# Reshaping an antibody against S-adenosylmethionine tRNA ribosyltransferase

The surface covered by this antibody ran from the side of a helix, over a proline-bearing loop and neighbouring strands, to the end of the target chain. It belonged to a bacterial S-adenosylmethionine tRNA ribosyltransferase, and the binder was an Fv with heavy and light chains. Every complex was modelled, and every binding outcome was a prediction rather than a measurement.

Target sequence: MDGGARLEQAIGELLDLRRPGTTICPSEAARRVDPAEWRELMPAARAAAGRLAAAGQVEVTQGGVVVDVATARGPVRIRRPEG

Starting antibody: VH: EVQLVESGGGLVQPGGSLRLSCAASGFTFSRYAMNWVRQAPGKGLEWVGEIKNKALGGTTHYAESVKGRFTISRDDSKNSLYLQMNSLKTEDTAVYYCARLNIWRKFRGGKLRWFDPWGQGTTVTVSS VL: DIVMTQTPLSLSVTPGQPASISCKSSQSLVKKNGNSYLNWVLQKPGQSPQRLIYEASIRASGVPDRFSGSGSGTDFTLKISRVEAEDVGVYYCMQLSSPPTFGQGTKLEIK

Co-folded model of the target and the binder:
Amino acid sequence: MDGGARLEQAIGELLDLRRPGTTICPSEAARRVDPAEWRELMPAARAAAGRLAAAGQVEVTQGGVVVDVATARGPVRIRRPEG
Amino acid sequence: EVQLVESGGGLVQPGGSLRLSCAASGFTFSRYAMNWVRQAPGKGLEWVGEIKNKALGGTTHYAESVKGRFTISRDDSKNSLYLQMNSLKTEDTAVYYCARLNIWRKFRGGKLRWFDPWGQGTTVTVSS
Amino acid sequence: DIVMTQTPLSLSVTPGQPASISCKSSQSLVKKNGNSYLNWVLQKPGQSPQRLIYEASIRASGVPDRFSGSGSGTDFTLKISRVEAEDVGVYYCMQLSSPPTFGQGTKLEIK
Repeated sequence: MDGGARLEQAIGELLDLRRPGTTICPSEAARRVDPAEWRELMPAARAAAGRLAAAGQVEVTQGGVVVDVATARGPVRIRRPEG
Repeated sequence: EVQLVESGGGLVQPGGSLRLSCAASGFTFSRYAMNWVRQAPGKGLEWVGEIKNKALGGTTHYAESVKGRFTISRDDSKNSLYLQMNSLKTEDTAVYYCARLNIWRKFRGGKLRWFDPWGQGTTVTVSS
Repeated sequence: DIVMTQTPLSLSVTPGQPASISCKSSQSLVKKNGNSYLNWVLQKPGQSPQRLIYEASIRASGVPDRFSGSGSGTDFTLKISRVEAEDVGVYYCMQLSSPPTFGQGTKLEIK
């Protein structure tokens, strides 16, 4: 499994473990993949969130508002789509 | 706050008609399937029907006890759910609740499905 | 339609004592994806129903940990480890496949 696919998997695993209506941040996925070097994974973790969002599997938010992670500045949250 | 408020209940004679409304607020109404559930006096809960959100086709489904007599509709621009009840019978006497269906789709397959919130209910009495 | 059968239909419990409610379905609720869509709801006196347990065992947000659900297939159980006064009301199991169906309800009272 390549690094990007592992990060997508980590996002999914974390969301499956959380109560409905909660969010995670990309750093949680990065830490799950590599606790020691997670900061180096942060761009890949944000990109993984973006691919899942493009596939309709998550929403990326800032302040509860859905954003495009490719253009958003600053910290983002990841959640399952509303519905 | 996420809220559902039913209205339109009242006293009606058998064979009559009544239209119930459910006003939604605090969430993106168009994203959710909506349901009607009723409770006859002193009895348990009975599902009446559903209407899916537009992304899932906006289709309706009904309990056998109400098919052909009840029609569920929605107006997403008004955040409103409706129940048109025709050819009412005394056994339709109940408190009618609207309820929002939540679906949580897991990545590893599987889903969670639950109703939340429920409205406060509106009372329909069908009596001569 | 799947018939949901609750026992007992009424419980009277001394505060601090446990309570247990059984829910049986007329056919297995297990779907191809492993889900059962078995929920528990509570209707407190004079109130509308409110969420309690999803998928047989997952507590909804704000539900105390004295509530637990278990079971699979056709047999499900809701337990309250130590009943408190605010737990009074009618408990329903329900399945959320198509078409949704409810148990008859179990009235919990404090004696």

Residues were numbered sequentially along each chain, not by an antibody convention. At the start, heavy CDR-H3 supplied most of the interface, reaching the target's Gly12 and Asp16 on the helix, Pro20 in the loop, and the region around Gln57 and Arg80. Heavy CDR-H1 met target Glu59, Glu82 and Gly83, while light Tyr54 rested against Pro20. Each round altered the best design so far, called the parent, and was compared with it.

## Round 1: heavy R105W

Tryptophan replaced heavy Arg105 in CDR-H3, and predicted binding was greatly reduced. The arginine had formed a backbone hydrogen bond with target Arg80, whereas the variant could not be placed reliably on the target. The bulky ring may have disturbed the loop's shape, but the contacts did not establish a cause.

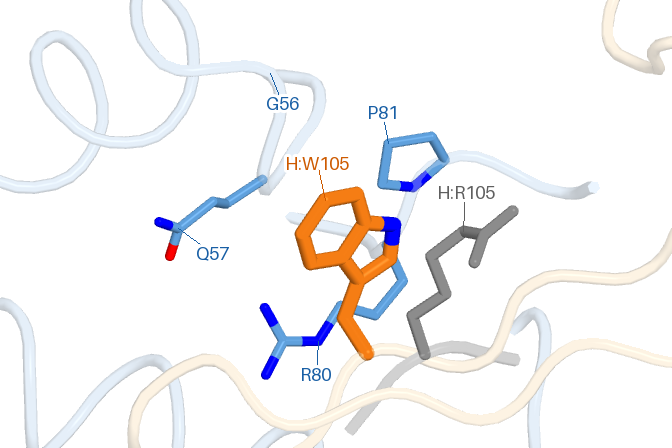
Heavy R105W is shown near target Gln57, Arg80 and Pro81, with the old side chain gray, the new one orange and target residues blue. Throughout, dashed lines are the polar contacts of just the one model drawn; the discussion ignores those that don't recur across predictions.

## Round 2: heavy Y32K/K106N

Lysine at heavy position 32 and asparagine at heavy 106 gave a design far inferior by the score. In the parent, Tyr32 of CDR-H1 hydrogen-bonded to target Glu82 and lay against Glu82 and Gly83, while Lys106 of CDR-H3 leaned on target Asp16. No trustworthy arrangement emerged for the variant. Losing the ring, losing the positive charge beside Asp16, or both could have been responsible.

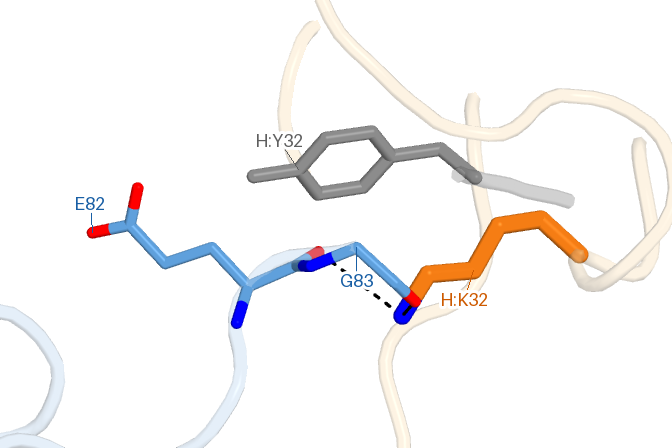
Heavy Y32K is shown beside target Glu82 and Gly83.

## Round 3: heavy R105D

With aspartate in place of heavy Arg105, the modelled interaction became much weaker. The complex was too uncertain to show whether the backbone bond to target Arg80 survived. An acid might have seemed a natural partner for that target arginine, but it fared poorly, as tryptophan had. Perhaps heavy Arg105 supported the loop in a way neither could copy.

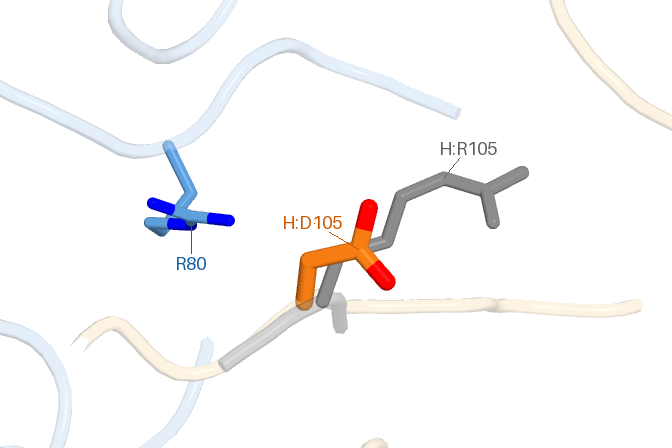
Heavy R105D is superimposed on the parent's pose, next to target Arg80.

## Round 4: heavy R108S

Shortening heavy Arg108 in CDR-H3 to serine improved predicted binding. The backbone hydrogen bond to target Asp16 remained, and serine added a further hydrogen bond to the same residue. A short hydroxyl side chain can reach a carboxylate already held close to the backbone, which probably explained the gain. Heavy Phe107 lost its contact with target Leu52, yet this design became the parent.

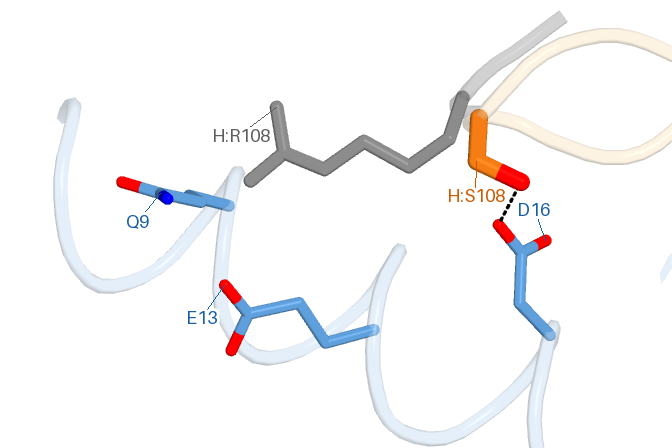
Heavy R108S is shown with target Gln9, Glu13 and Asp16.

## Round 5: heavy Y32L/R105G

Pairing leucine at heavy 32 with glycine at heavy 105 was predicted to be severely damaging. The parent's contacts from these sites to target Glu82, Gly83 and Arg80 gave way to an unreliable model. Leucine lacked tyrosine's hydroxyl, and glycine could have loosened CDR-H3, but their effects could not be separated.

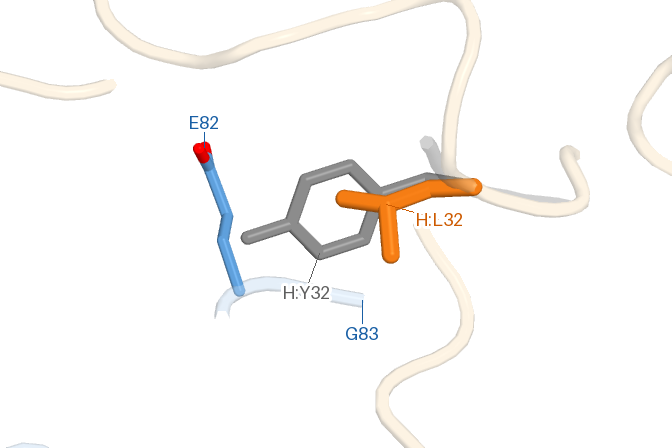
Heavy Y32L is overlaid on the parent's pose, with target Glu82 and Gly83.

## Round 6: heavy L112I

Heavy Leu112 in CDR-H3 became isoleucine, and the result was superior by the score. Leucine had rested on target Pro20, while isoleucine made no consistent contact with the target, so the contacts did not explain the gain. Branching nearer the backbone might have favored a useful loop shape. The change was carried forward alongside heavy Ser108.

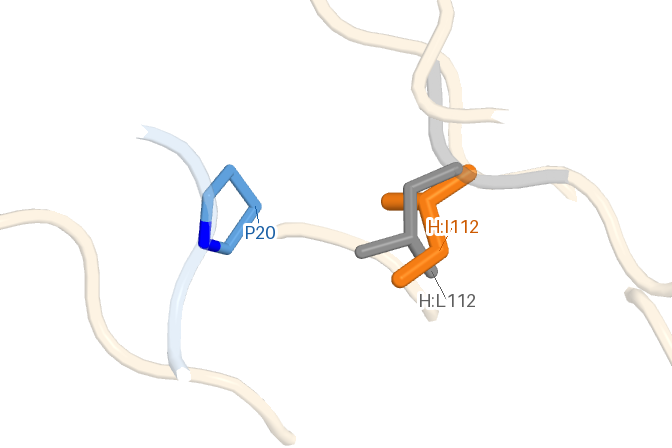
Heavy L112I is shown near target Pro20.

## Round 7: heavy F107L

Predicted binding fell sharply when leucine replaced heavy Phe107 in CDR-H3. The ring had nestled against target Gly12, Gln57, Val58 and Arg80, with a backbone hydrogen bond to Asp16. Leucine kept all of these except the Val58 contact. A broad, flat ring probably filled this space between helix and strands better than a smaller, branched side chain.

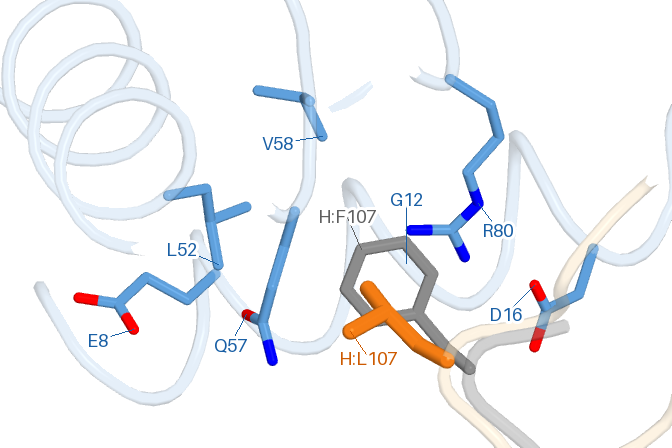
Heavy F107L is shown among target Gly12, Asp16, Leu52, Gln57, Val58 and Arg80.

## Round 8: heavy I103T / light S36T

Threonine went into both heavy 103 in CDR-H3 and light 36 in CDR-L1, and the modelled interaction got weaker. Heavy Thr103 preserved isoleucine's backbone-to-backbone hydrogen bond with target Gly83. Light 36 had no lasting contact with the target as either serine or threonine. Nothing in these contacts accounted for the loss, and the pair was dropped.

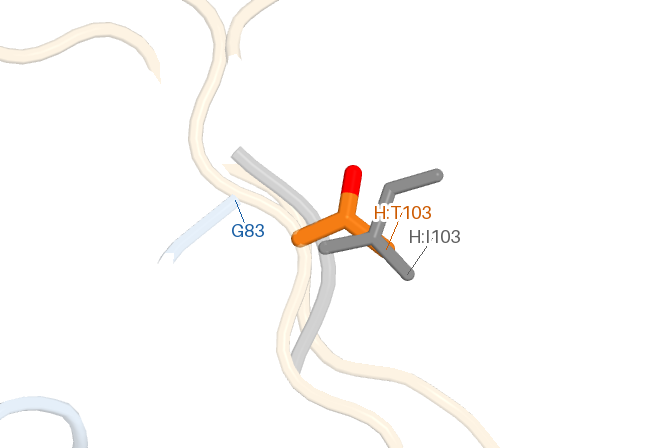
Heavy I103T is shown beside target Gly83.

## Round 9: heavy I103T

On its own, heavy I103T left predicted binding essentially unchanged. The bond to target Gly83 persisted, as suited an interaction between main-chain atoms. This suggested that the previous loss had come from light S36T, alone or in combination. The parent kept its isoleucine.

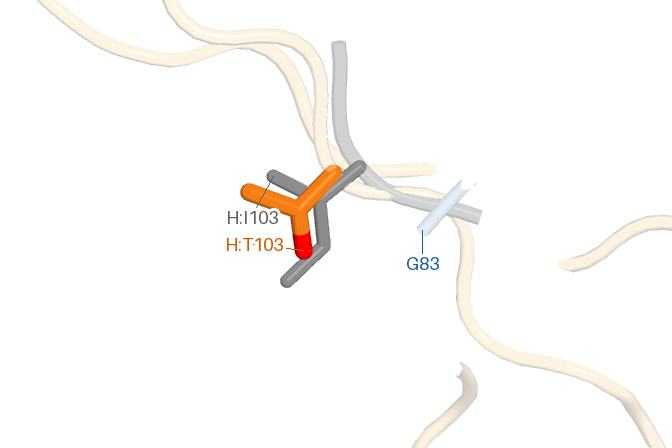
Target Gly83 is drawn next to heavy I103T.

## Round 10: heavy L56K

Exchanging heavy Leu56 in CDR-H2 for lysine was predicted to be tolerated, with no clear gain. Neither side chain engaged the target steadily. Even a switch from hydrophobic to charged apparently mattered little away from the interface, and the parent stayed as it was.

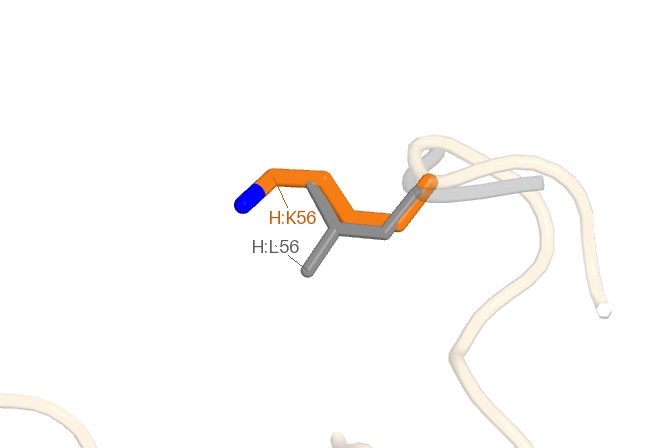
Heavy L56K is shown with no target residue near enough to draw.

## Round 11: heavy F107N

Asparagine at heavy 107 made the design far inferior by the score. Where phenylalanine had sat against target Gly12, Gln57, Val58 and Arg80, no dependable binding geometry remained. A small polar amide was presumably a poor substitute for the ring's nonpolar face. Together with the leucine result, this pointed to a need for aromatic size and shape.

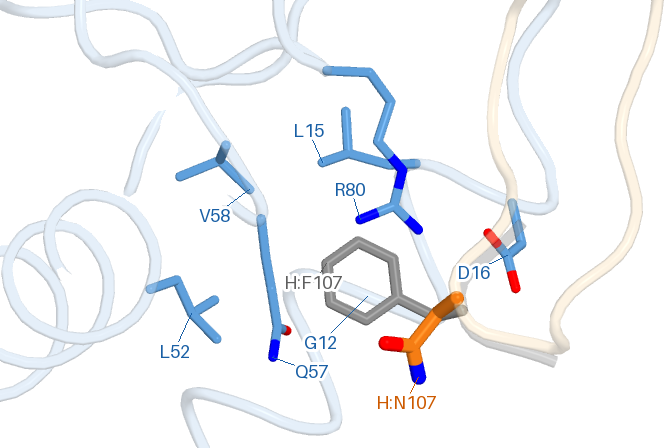
Heavy F107N is shown with target Gly12, Leu15, Asp16, Leu52, Gln57, Val58 and Arg80.

## Round 12: heavy I103T / light A60E

The modelled interaction grew stronger when heavy I103T was combined with glutamate at light 60 in CDR-L2. Heavy Thr103 again kept the main-chain bond to target Gly83. Light Glu60, like the alanine before it, only grazed target Arg19, but neighbouring light Arg59 gained a backbone hydrogen bond to that residue.

Because I103T alone had been neutral in the same parent, the benefit probably depended on A60E, possibly with help from threonine. The acid may have eased the approach of the light-chain and target arginines, although it formed no salt bridge with the target. Both changes entered the parent.

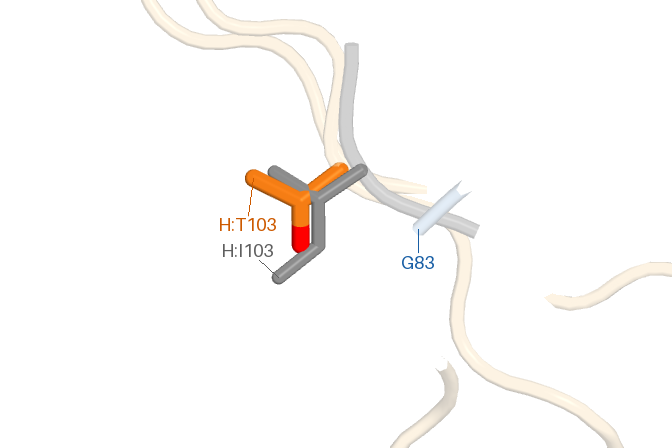
The heavy I103T change is shown with target Gly83.

## Round 13: heavy Y32N

Turning heavy Tyr32 into asparagine reduced predicted binding drastically. Tyrosine had lain along target Glu82 and Gly83 and hydrogen-bonded to the glutamate, whereas the variant had no convincing placement. Asparagine could also donate hydrogen bonds, but it probably lacked the reach and surface to serve here.

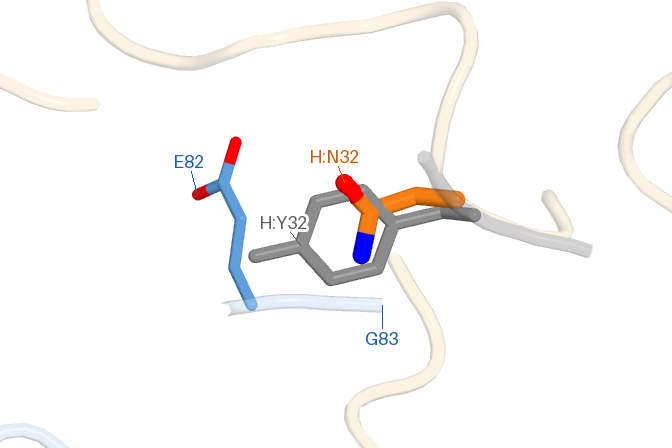
Heavy Y32N is shown near target Glu82 and Gly83.

## Round 14: heavy S108N / light E60F

Asparagine at heavy 108 with phenylalanine at light 60 was inferior to the parent by the score. Heavy Asn108 retained the backbone bond to target Asp16 but lost serine's additional hydrogen bond. Light Phe60 settled against target Pro20, and heavy Phe107 regained target Leu52, while light Arg59 came close to the like charge of target Arg19. The lost bond and the repulsion may have outweighed the added packing, though neither change was tested alone.

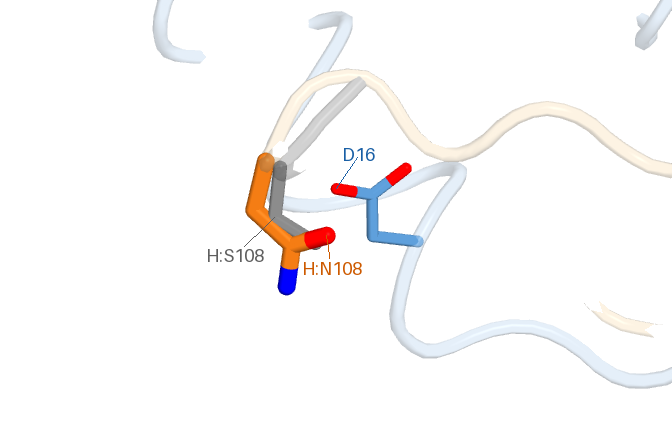
Heavy S108N is shown beside target Asp16.

## Round 15: heavy S108G / light Y54D

Glycine at heavy 108 and aspartate at light framework position 54 were together predicted to be highly damaging. Glycine kept only the backbone bond to target Asp16, and aspartate gave up the contact that light Tyr54 had made with target Pro20. Aromatic rings often stack well on proline, so that loss, the missing serine hydroxyl, or both could have mattered.

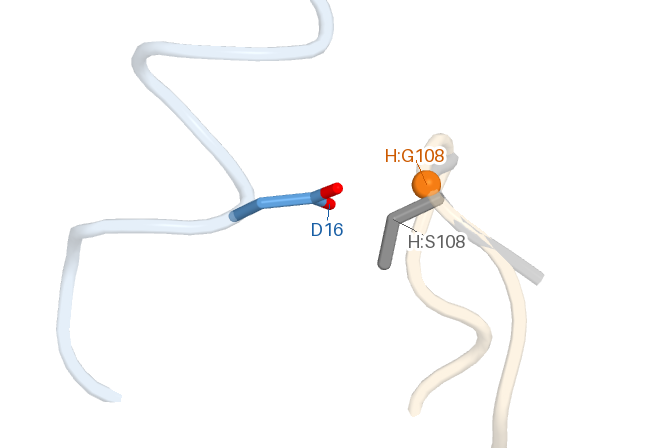
Heavy S108G is shown with target Asp16.

## Round 16: heavy Y32H

Histidine took the place of heavy Tyr32, and predicted binding was reduced. It still hydrogen-bonded to target Glu82 and lay against Glu82 and Gly83, so the contacts alone did not explain the decline. The loss was milder than in the designs carrying lysine, leucine or asparagine here, suggesting that a smaller aromatic ring could do part of tyrosine's job.

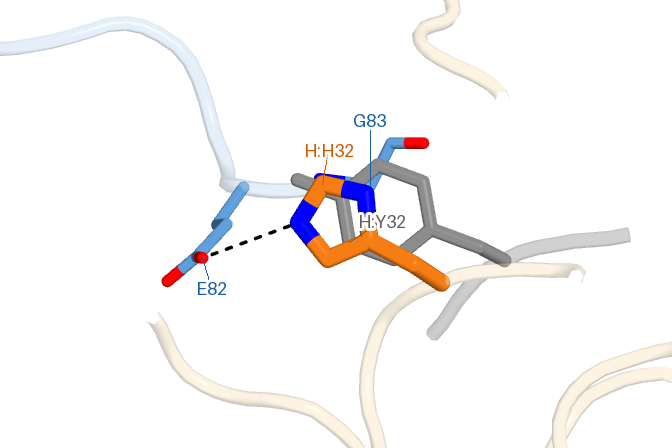
Heavy Y32H is shown alongside target Glu82 and Gly83.

## Round 17: light S61D

Replacing light Ser61 in CDR-L2 with aspartate gave a design about level with the parent by the score. Both residues merely brushed target Arg19. Another negative charge near that arginine apparently offered little without a well-formed contact, and the change was not kept.

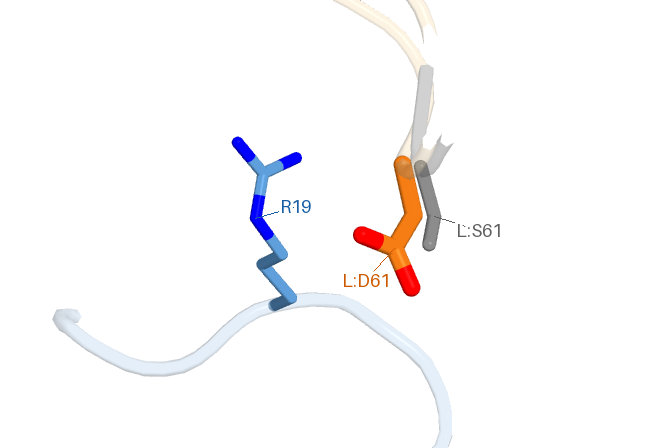
Light S61D is shown near target Arg19.

## Round 18: heavy F107L

Leucine was tried at heavy 107 in the updated parent, and the modelled interaction became far weaker. Here phenylalanine contacted target Gly12, Gln57 and Val58, with the backbone bond to Asp16. Leucine preserved all of these and even reached target Leu52, leaving the loss unexplained by the contacts. Touching the same neighbours probably did not amount to fitting them as closely as the ring had.

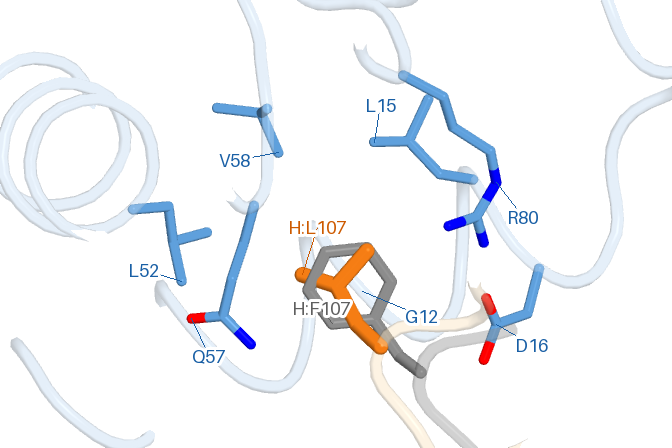
Heavy F107L is shown amid target Gly12, Leu15, Asp16, Leu52, Gln57, Val58 and Arg80.

## The resulting design: heavy I103T/R108S/L112I / light A60E

The best design overall came from round 12. It was far superior to the starting antibody by the score, and its interface was predicted with confidence.

Final antibody: VH: EVQLVESGGGLVQPGGSLRLSCAASGFTFSRYAMNWVRQAPGKGLEWVGEIKNKALGGTTHYAESVKGRFTISRDDSKNSLYLQMNSLKTEDTAVYYCARLNTWRKFSGGKIRWFDPWGQGTTVTVSS VL: DIVMTQTPLSLSVTPGQPASISCKSSQSLVKKNGNSYLNWVLQKPGQSPQRLIYEASIRESGVPDRFSGSGSGTDFTLKISRVEAEDVGVYYCMQLSSPPTFGQGTKLEIK

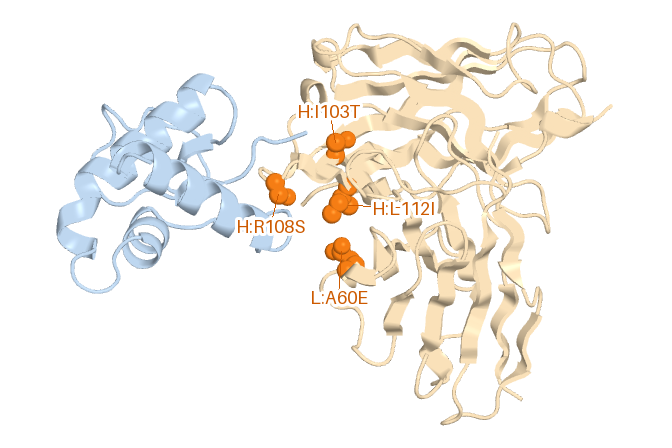
The whole final complex is shown with the target pale blue, the binder pale orange and side chains that differ from the start as orange spheres.

## What this target wanted from a binder

The predictions favored aromatic anchors: phenylalanine at heavy 107 against target Gly12, Gln57 and Val58, and tyrosine at heavy 32 against target Glu82 and Gly83. Beside target Asp16, they favored a small hydrogen-bond donor, serine, at heavy 108. They also preferred arginine at heavy 105 and isoleucine at heavy 112, perhaps for loop shape, since neither held a steady target contact in the final model. Glutamate at light 60, alongside heavy Thr103, suited the edge near target Arg19, while the main-chain bond from heavy 103 accepted either isoleucine or threonine.

Heavy Trp104, heavy Trp114 and light Tyr54 gathered their rings around target Pro20. Heavy Thr28, Arg31 and Lys106 offered polar or positive partners to target Glu82, Glu59 and Asp16, respectively. None of these binder residues was changed alone, so the case for keeping them rested mainly on their modelled contacts.

The predictions argued against shrinking the aromatic anchors, replacing heavy Arg105 with tryptophan or aspartate, and combinations that removed the hydroxyl of heavy Ser108. They gave no reward for added charge at heavy 56 or light 61, where the side chains scarcely met the target, if at all.